Q: The target is a bacterial 2-iminobutanoate/2-iminopropanoate deaminase.

Its sequence: MSEKQVIGEPLVIDGRRLSLSRAVRAGDFVYLTGQVPMQDGAVMTKGAIEDQTRVVLDDITATLAVAGCTRDDVVKAMVWLTDRSDFPGFDLVYGEYFPNDPPARSAVVTDLLVDVRVEVEVVAYKPLARA

The starting minibinder: GFKEEVVSEYAAEFDKAKTSRGRERALKRLGGRYYDFVIANIEGDHVKLLAKQLREANEKIAAAELGSEARKYFDAETRVVVYAVWVLKQKLRQ

Backbone model:
Amino acid sequence: MSEKQVIGEPLVIDGRRLSLSRAVRAGDFVYLTGQVPMQDGAVMTKGAIEDQTRVVLDDITATLAVAGCTRDDVVKAMVWLTDRSDFPGFDLVYGEYFPNDPPARSAVVTDLLVDVRVEVEVVAYKPLARA
Amino acid sequence: GFKEEVVSEYAAEFDKAKTSRGRERALKRLGGRYYDFVIANIEGDHVKLLAKQLREANEKIAAAELGSEARKYFDAETRVVVYAVWVLKQKLRQ
């Protein structure tokens, strides 16, 4: 019951395993890695904030599916933007992905470790059957 | 026309701003000005109009070389149009 379950394949780049998991289940909760925009296996440093947000949320959706979850299972989202003027574009796309009963959300402006405009991290709640 | 004047002004203010708060203030002022213009002066379905403008602006960004003056203009255009769409959608939720 106290053991964590790593979900998804390890990330190995140039023979090095990255020190993160794509997702981790602990009990009824699934914690996803912070997702930055990725395109064709590389960091997506181009594009409007809307395009970057859509790519991020599509990748999050795919990771949720590997964990047996959907976007409706998301209960918390953390959002990091690099510029205040990107919030309207971010929020417009985000609303398309979470139109009903959206998760609790925190959003801040900060510097990021890669040259992108947005990073998003979510937590899902999906109880396992316990008969 | 009016859109191009607002976008050019925003592009210039974006370049001059020293903080993201400054860029945000400029966007609210100039994006708001464009929103008001659309509502007051253009008939028809504003959602469809602005969605079309956003799609076209995004296509121009995708075609423009990173760092070019054209790219800076299209980035500003996208932000202005997106702000107008975002304001419109907020008002429609009421």

A: All structures and binding effects here are model predictions, so experiments might show something different.

Q: What does the mutation R71Y do in the binder's helix 4?

A: It is predicted to improve binding greatly. R71 only grazes the target's G47, whereas Y71 rests against the target's K46 and hydrogen-bonds to the G47 backbone. The binder's A62 and A64 also gain backbone hydrogen bonds to K46, and its D75 forms a salt bridge with target R117, though its V82 leaves target P88. The ring and hydroxyl probably help seat the binder on the K46 loop. This variant becomes the running best.

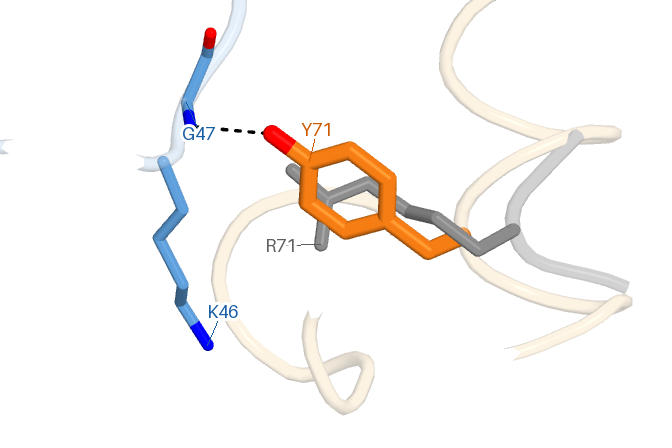
R71Y beside target K46 and G47, with the old side chain gray, the new one orange and target residues blue. Only one of the repeated predictions is pictured each time, with dashes for its possible hydrogen bonds; only those that persist from model to model count as bonds in the text.

Q: And L27F, in helix 2?

A: That is computed to be strongly unfavorable. Leucine lies against target S85, and phenylalanine reaches P88 as well. Binder N58 gains target A48, but binder S20, T78 and Y83 lose their packing against target D83, A48 and P88, respectively. The larger ring may push other parts of the interface out of place. L27 stays.

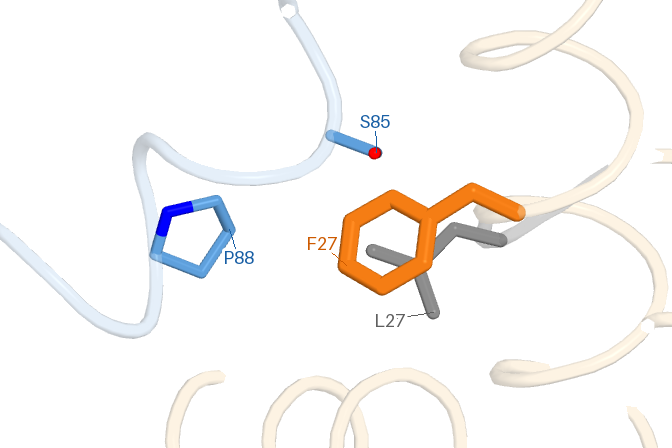
L27F with target S85 and P88.

Q: How do R21Y, N58K and Y71A fare together?

A: They are predicted to impair binding severely. In the running best, R21 touches target R84 despite their like charges, N58 in helix 3 makes little contact, and Y71 holds target K46 and G47. The variant cannot be placed reliably on the target. Removing the ring at 71 is a plausible cause, but the three effects cannot be separated.

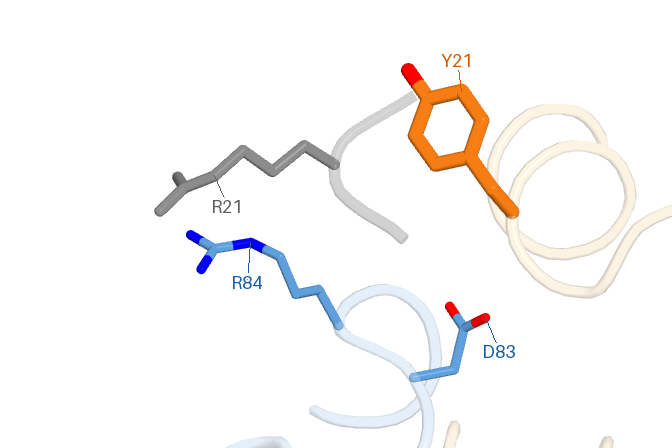
R21Y near target D83 and R84, with the variant laid onto the earlier design's pose.

Q: What about I61Q, R79W and V85Y?

A: This set is computed to be highly unfavorable. It replaces two hydrophobic contacts, I61 on target A48 and V85 on target L92, along with R79's hydrogen bond to target S85 and salt bridge to D86. Tryptophan cannot supply that charge, which may matter, but no dependable pose emerges to show the new contacts.

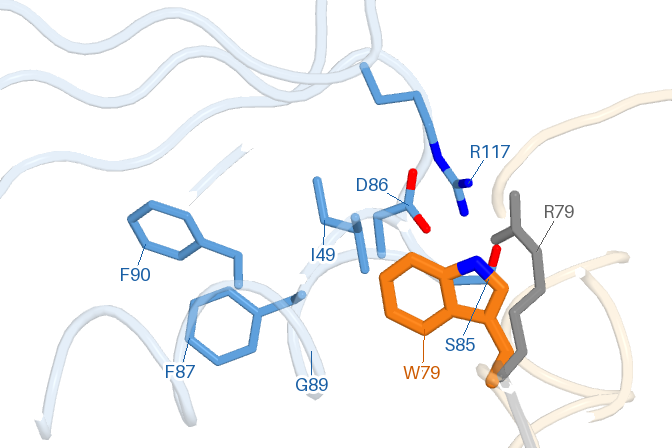
R79W overlaid on the earlier design's pose, near target S85, D86 and R117.

Q: What happens with F14S, in helix 1?

A: The mutation is predicted to impair binding sharply. F14 only skims target D83 and S85, and serine makes no lasting contact, so the interface does not explain a loss this large. Phenylalanine may instead support the binder's own fold.

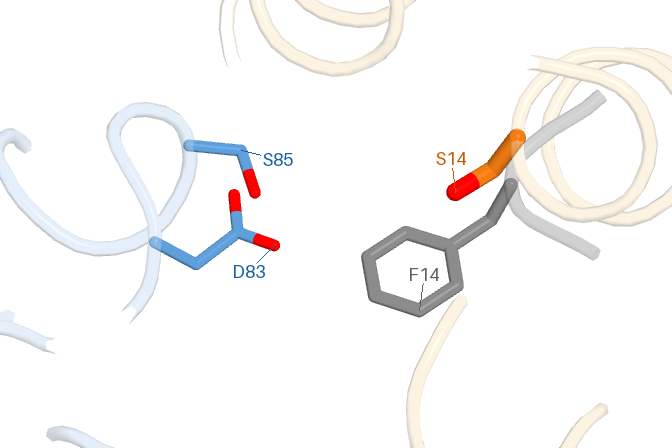
F14S near target D83 and S85.

Q: And Y10S with L27Y?

A: The pair is computed to be very unfavorable. Beforehand, Y10 in helix 1 brushes target S85 and L27 sits against it; afterward, the binder's placement is uncertain. Given L27F, an aromatic ring at 27 may be too bulky, though Y10S could contribute too.

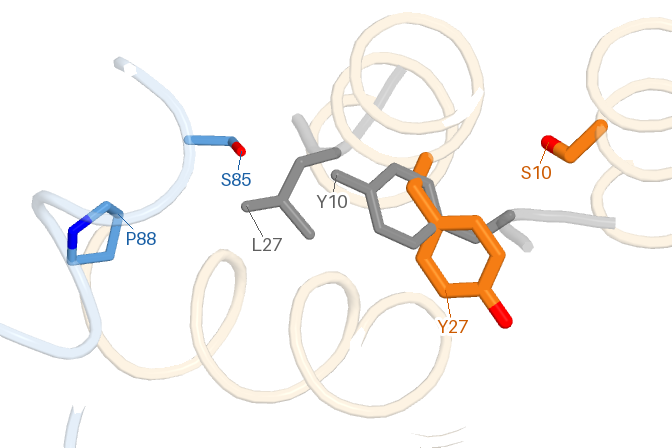
L27Y and Y10S with target S85 and P88.

Q: What comes of S8D and N58R?

A: They are predicted to impair binding. Position 8 has no stable target contact either way. R58 packs against target E50 and forms a salt bridge with it, where asparagine hardly reaches. However, target K46 loses its hydrogen bonds from binder A62 and A64 and its packing with Y71. The new charge pair seems a poor trade for that hold on the loop.

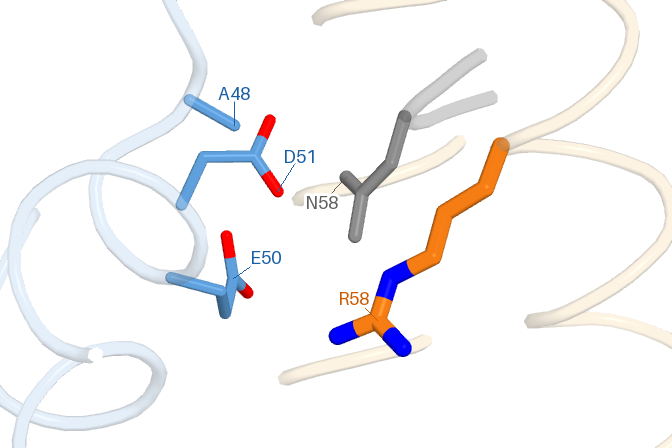
N58R with target A48, E50 and D51.

Q: How about I61V with V85L?

A: Together they are predicted to improve binding. In helix 3, the smaller V61 lies against target G47, where isoleucine lies against A48. In helix 4, L85 keeps valine's contact with target L92. Both sites stay hydrophobic, so a better fit of shape is a reasonable inference, though neither mutation can be credited alone. Both join R71Y in the running best.

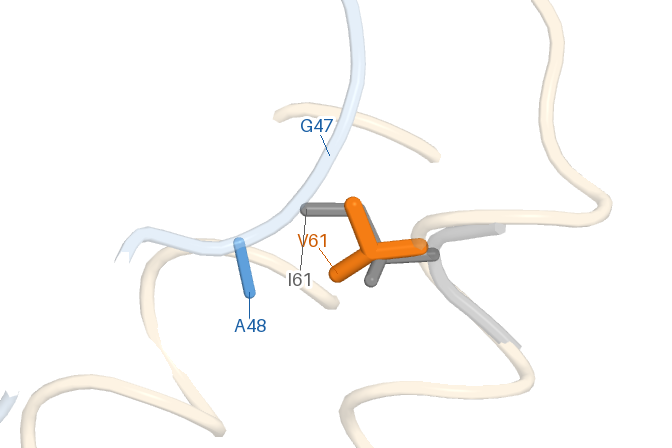
I61V beside target G47 and A48.

Q: What do V82F, Y83F and W86S do?

A: They are computed to be strongly unfavorable. These helix 4 positions face a target helix: V82 meets its G89 and L92, Y83 meets P88, and W86 covers F87 and P88 while hydrogen-bonding to D91. The variant has no trustworthy pose. Losing tryptophan's broad surface or crowding position 82 could be responsible.

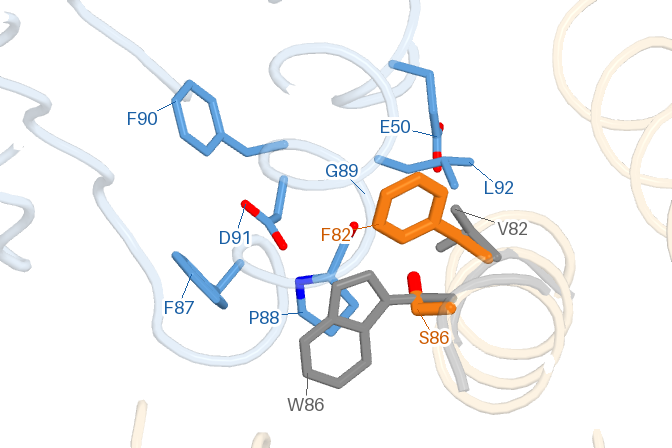
V82F and W86S overlaid on the earlier design's pose, near target F87, P88, G89, D91 and L92.

Q: And N58Y, A62Y and D75W?

A: The three are predicted to impair binding greatly. Y58 trades packing on target D51 for A48 and a hydrogen bond to E50. Y62 loses the backbone bond to target K46, and W75 gives up the salt bridge with target R117 to lie on A48. Binder R79 gains a bridge to E50, but binder L54, V61 and A64 lose contacts with target E50, G47 and K46. Three large rings may dislodge the binder from this loop.

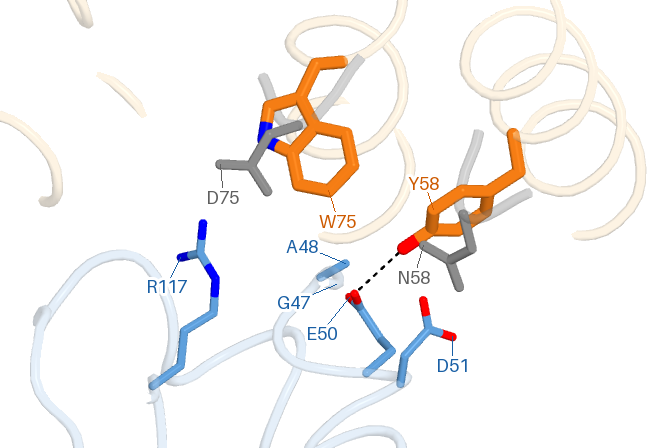
N58Y and D75W with target G47, A48, E50, D51 and R117.

Q: What is the effect of R21D, L54Y and R79Q?

A: It is computed to be unfavorable. D21 removes a like charge beside target R84 but also most of the contact. Y54 keeps the packing on target E50, and both it and binder N58 gain hydrogen bonds to target D51. Q79 hydrogen-bonds to target S85 and D86 without arginine's salt bridge, while binder V82 leaves target G89 and L92. The added hydrogen bonds apparently do not repay the lost packing and charge pairing.

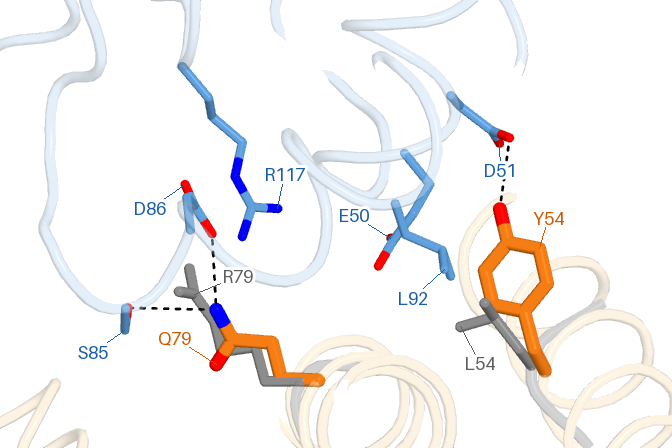
R79Q and L54Y with target E50, D51, S85 and D86.

Q: What about N58S, A62S and V82A?

A: This combination is computed to be favorable. S62 keeps the backbone bond to target K46 and adds a hydrogen bond to D51. S58 largely withdraws from D51, and A82 from target G89 and L92. Elsewhere, binder V61 and R79 gain packing on target A48 and S85, while binder K89 loses L92. Smaller side chains at 58 and 82 may let their neighbors settle, though no mutation is isolated. All three enter the running best.

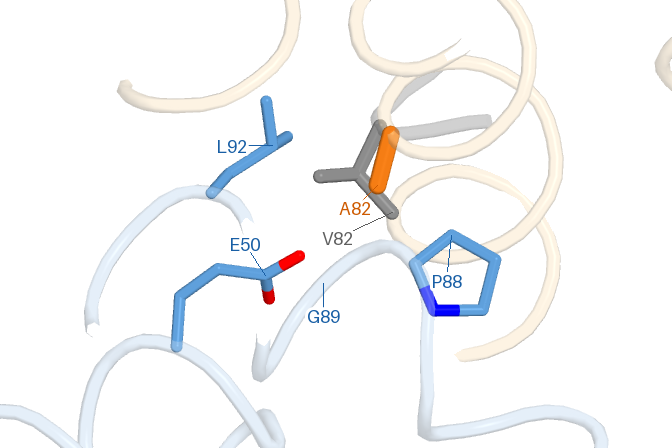
V82A with target E50, P88, G89 and L92.

Q: How do S58V, R79K and K89L compare?

A: Predicted binding is about the same. V58 adds packing against target A48, E50 and D51, but binder S62 loses its bond to D51 and binder T78 leaves A48. K79 reproduces arginine's contacts with target S85 and D86, suggesting that either positive side chain can serve. Position 89 only grazes target L92 in both forms. The running best stands.

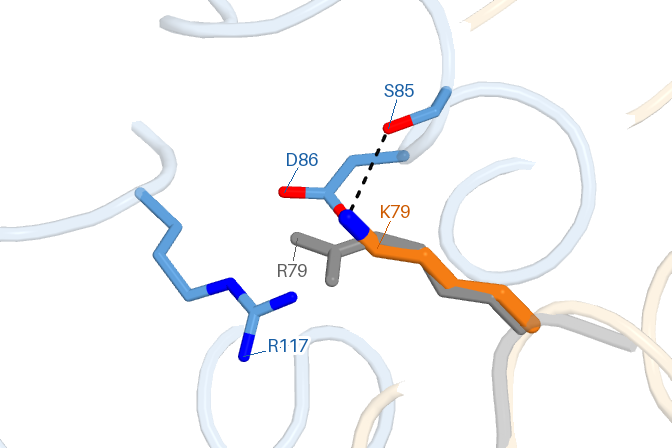
R79K with target S85, D86 and R117.

Q: And E4Q with V61M?

A: They are computed to be roughly neutral. Position 4, in helix 1, has no persistent target contact, and methionine covers target G47 and A48 as valine does. Binder S62's bond to target D51 and R79's packing on target S85 disappear at little apparent cost. Neither mutation is carried forward.

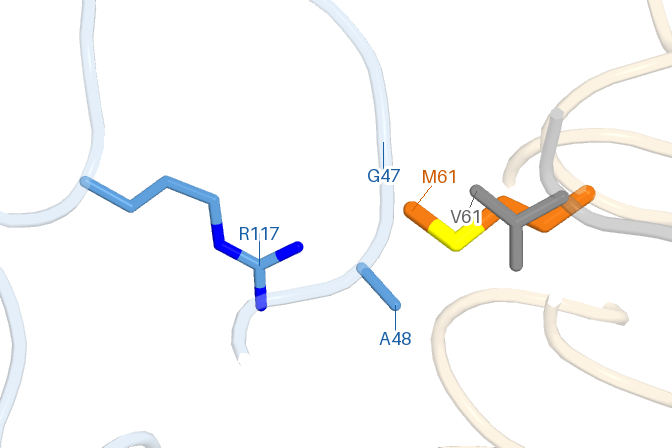
V61M with target G47, A48 and R117.

Q: What follows from E24K, D75Y and L85G?

A: They are predicted to impair binding severely. E24 and D75 form salt bridges with target R84 and R117, and L85 rests on target L92. No reliable pose is found for the variant, but reversing one charge, removing another and putting flexible glycine in a helix could each hurt.

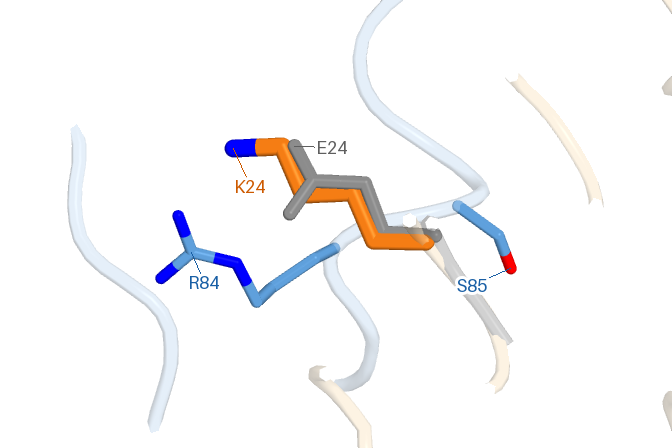
E24K near target R84 and S85, overlaid on the earlier design's pose.

Q: What about S20D, R23Y and L27T, all in helix 2?

A: The variant is computed to be highly unfavorable. D20 keeps serine's bond to the target's R84 backbone and adds a salt bridge with R84, but sits near the like charge of target D83. Y23 loses the bridge to D83, and T27 scarcely reaches target S85. Binder R79 gains a bridge to D83, yet it and binder R21 lose packing on S85 and R84. The original trio probably matches this patch better in charge and shape.

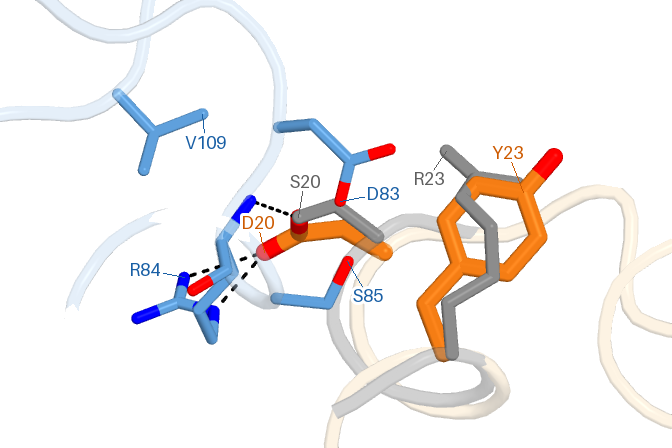
S20D and R23Y with target D83, R84, S85 and V109.

Q: How do A82Q and K89G fare?

A: The pair is predicted to impair binding. Q82 packs against target G89 and L92, which alanine only skims, while the binder's new glycine loses lysine's faint contact with L92. Binder S58 gains a hydrogen bond to target E50, and R79 loses packing on target S85. These contacts give no clear explanation; glycine may loosen helix 4, or polar glutamine may suit the site poorly.

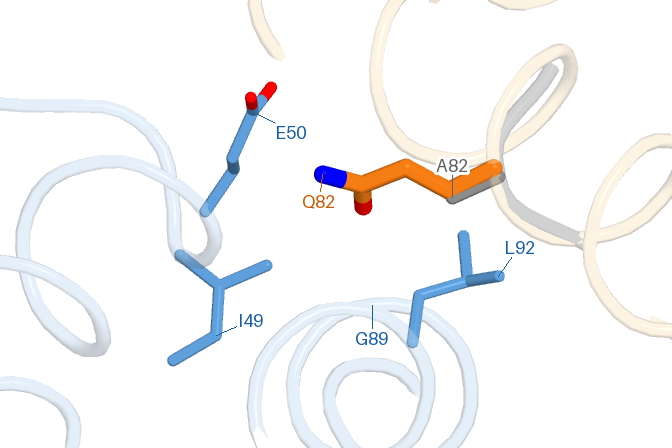
A82Q with target I49, E50, G89 and L92.

Q: And I39A, S62N and A63K?

A: They leave predicted binding essentially unchanged. N62 makes the same bonds to target K46 and D51 as serine, so either small polar residue seems to fit. Position 63 still only brushes K46, and position 39 stays off the interface. The running best is kept.

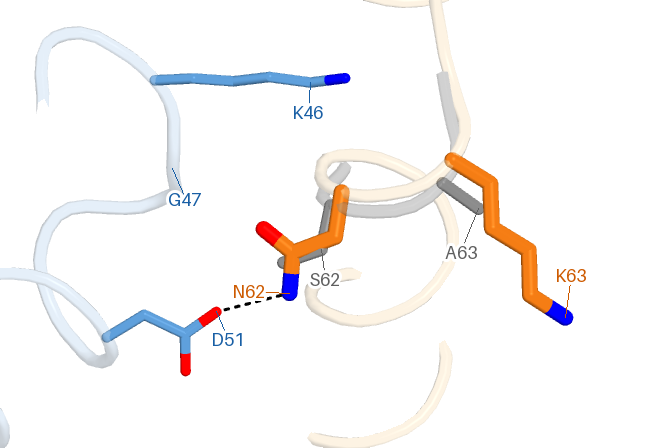
S62N and A63K with target K46, G47 and D51.

Q: What does Y71E do?

A: It is computed to be strongly unfavorable. Tyrosine lies against target K46 and bonds to the G47 backbone, but with glutamate the binder finds no convincing placement. An acid might seem a natural partner for lysine, yet the site appears to depend on the ring's packing and its hydroxyl.

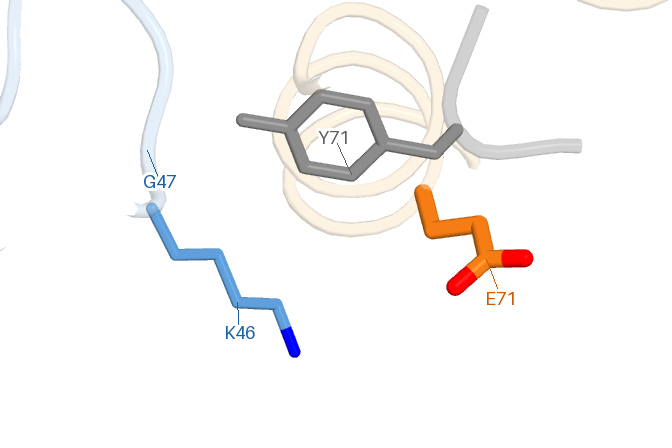
Y71E near target K46 and G47, overlaid on the earlier design's pose.

Q: Which design is best overall?

A: The one carrying N58S, I61V, A62S, R71Y, V82A and V85L. It is predicted to bind far better than the start, with a confidently modelled interface.

Its sequence: GFKEEVVSEYAAEFDKAKTSRGRERALKRLGGRYYDFVIANIEGDHVKLLAKQLREASEKVSAAELGSEAYKYFDAETRVVAYALWVLKQKLRQ

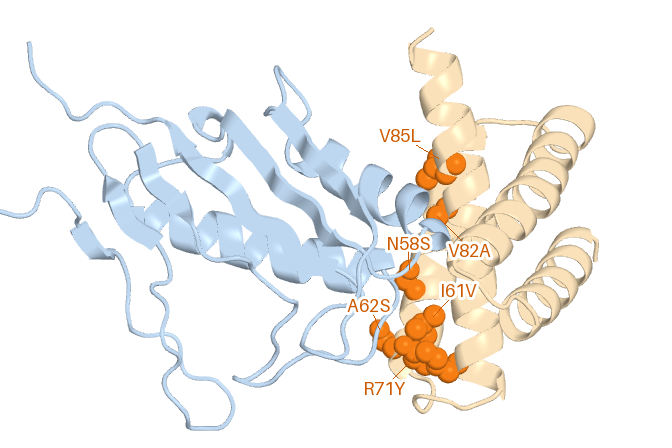
The whole final complex, with the target pale blue, the binder pale orange and side chains that differ from the start as orange spheres.

Q: What does this target want from a binder?

A: At the target's K46 to A48 loop, the predictions favor tyrosine at binder position 71, the clearest single gain, supported by backbone hydrogen bonds from 62 and 64, a small polar side chain at 62, and valine or methionine at 61.

They also favor matched charges: binder R23 with target D83, E24 with target R84, D75 with target R117, and arginine or lysine at 79 with target D86. Nearby, binder S20 bonds to the R84 backbone and L27 fits against target S85. Over the target helix from F87 to L92, the favored surface is binder Y83, L85 and W86, with a small residue at 82. Most of these preferences rest on combined mutations, so they are less certain.

The predictions argue against aromatic rings at 27, replacing F14 with serine, and arginine or glutamate at 71. More tentatively, they disfavor glycine in helix 4, several bulky additions at once, and new contacts that cost the hold on target K46.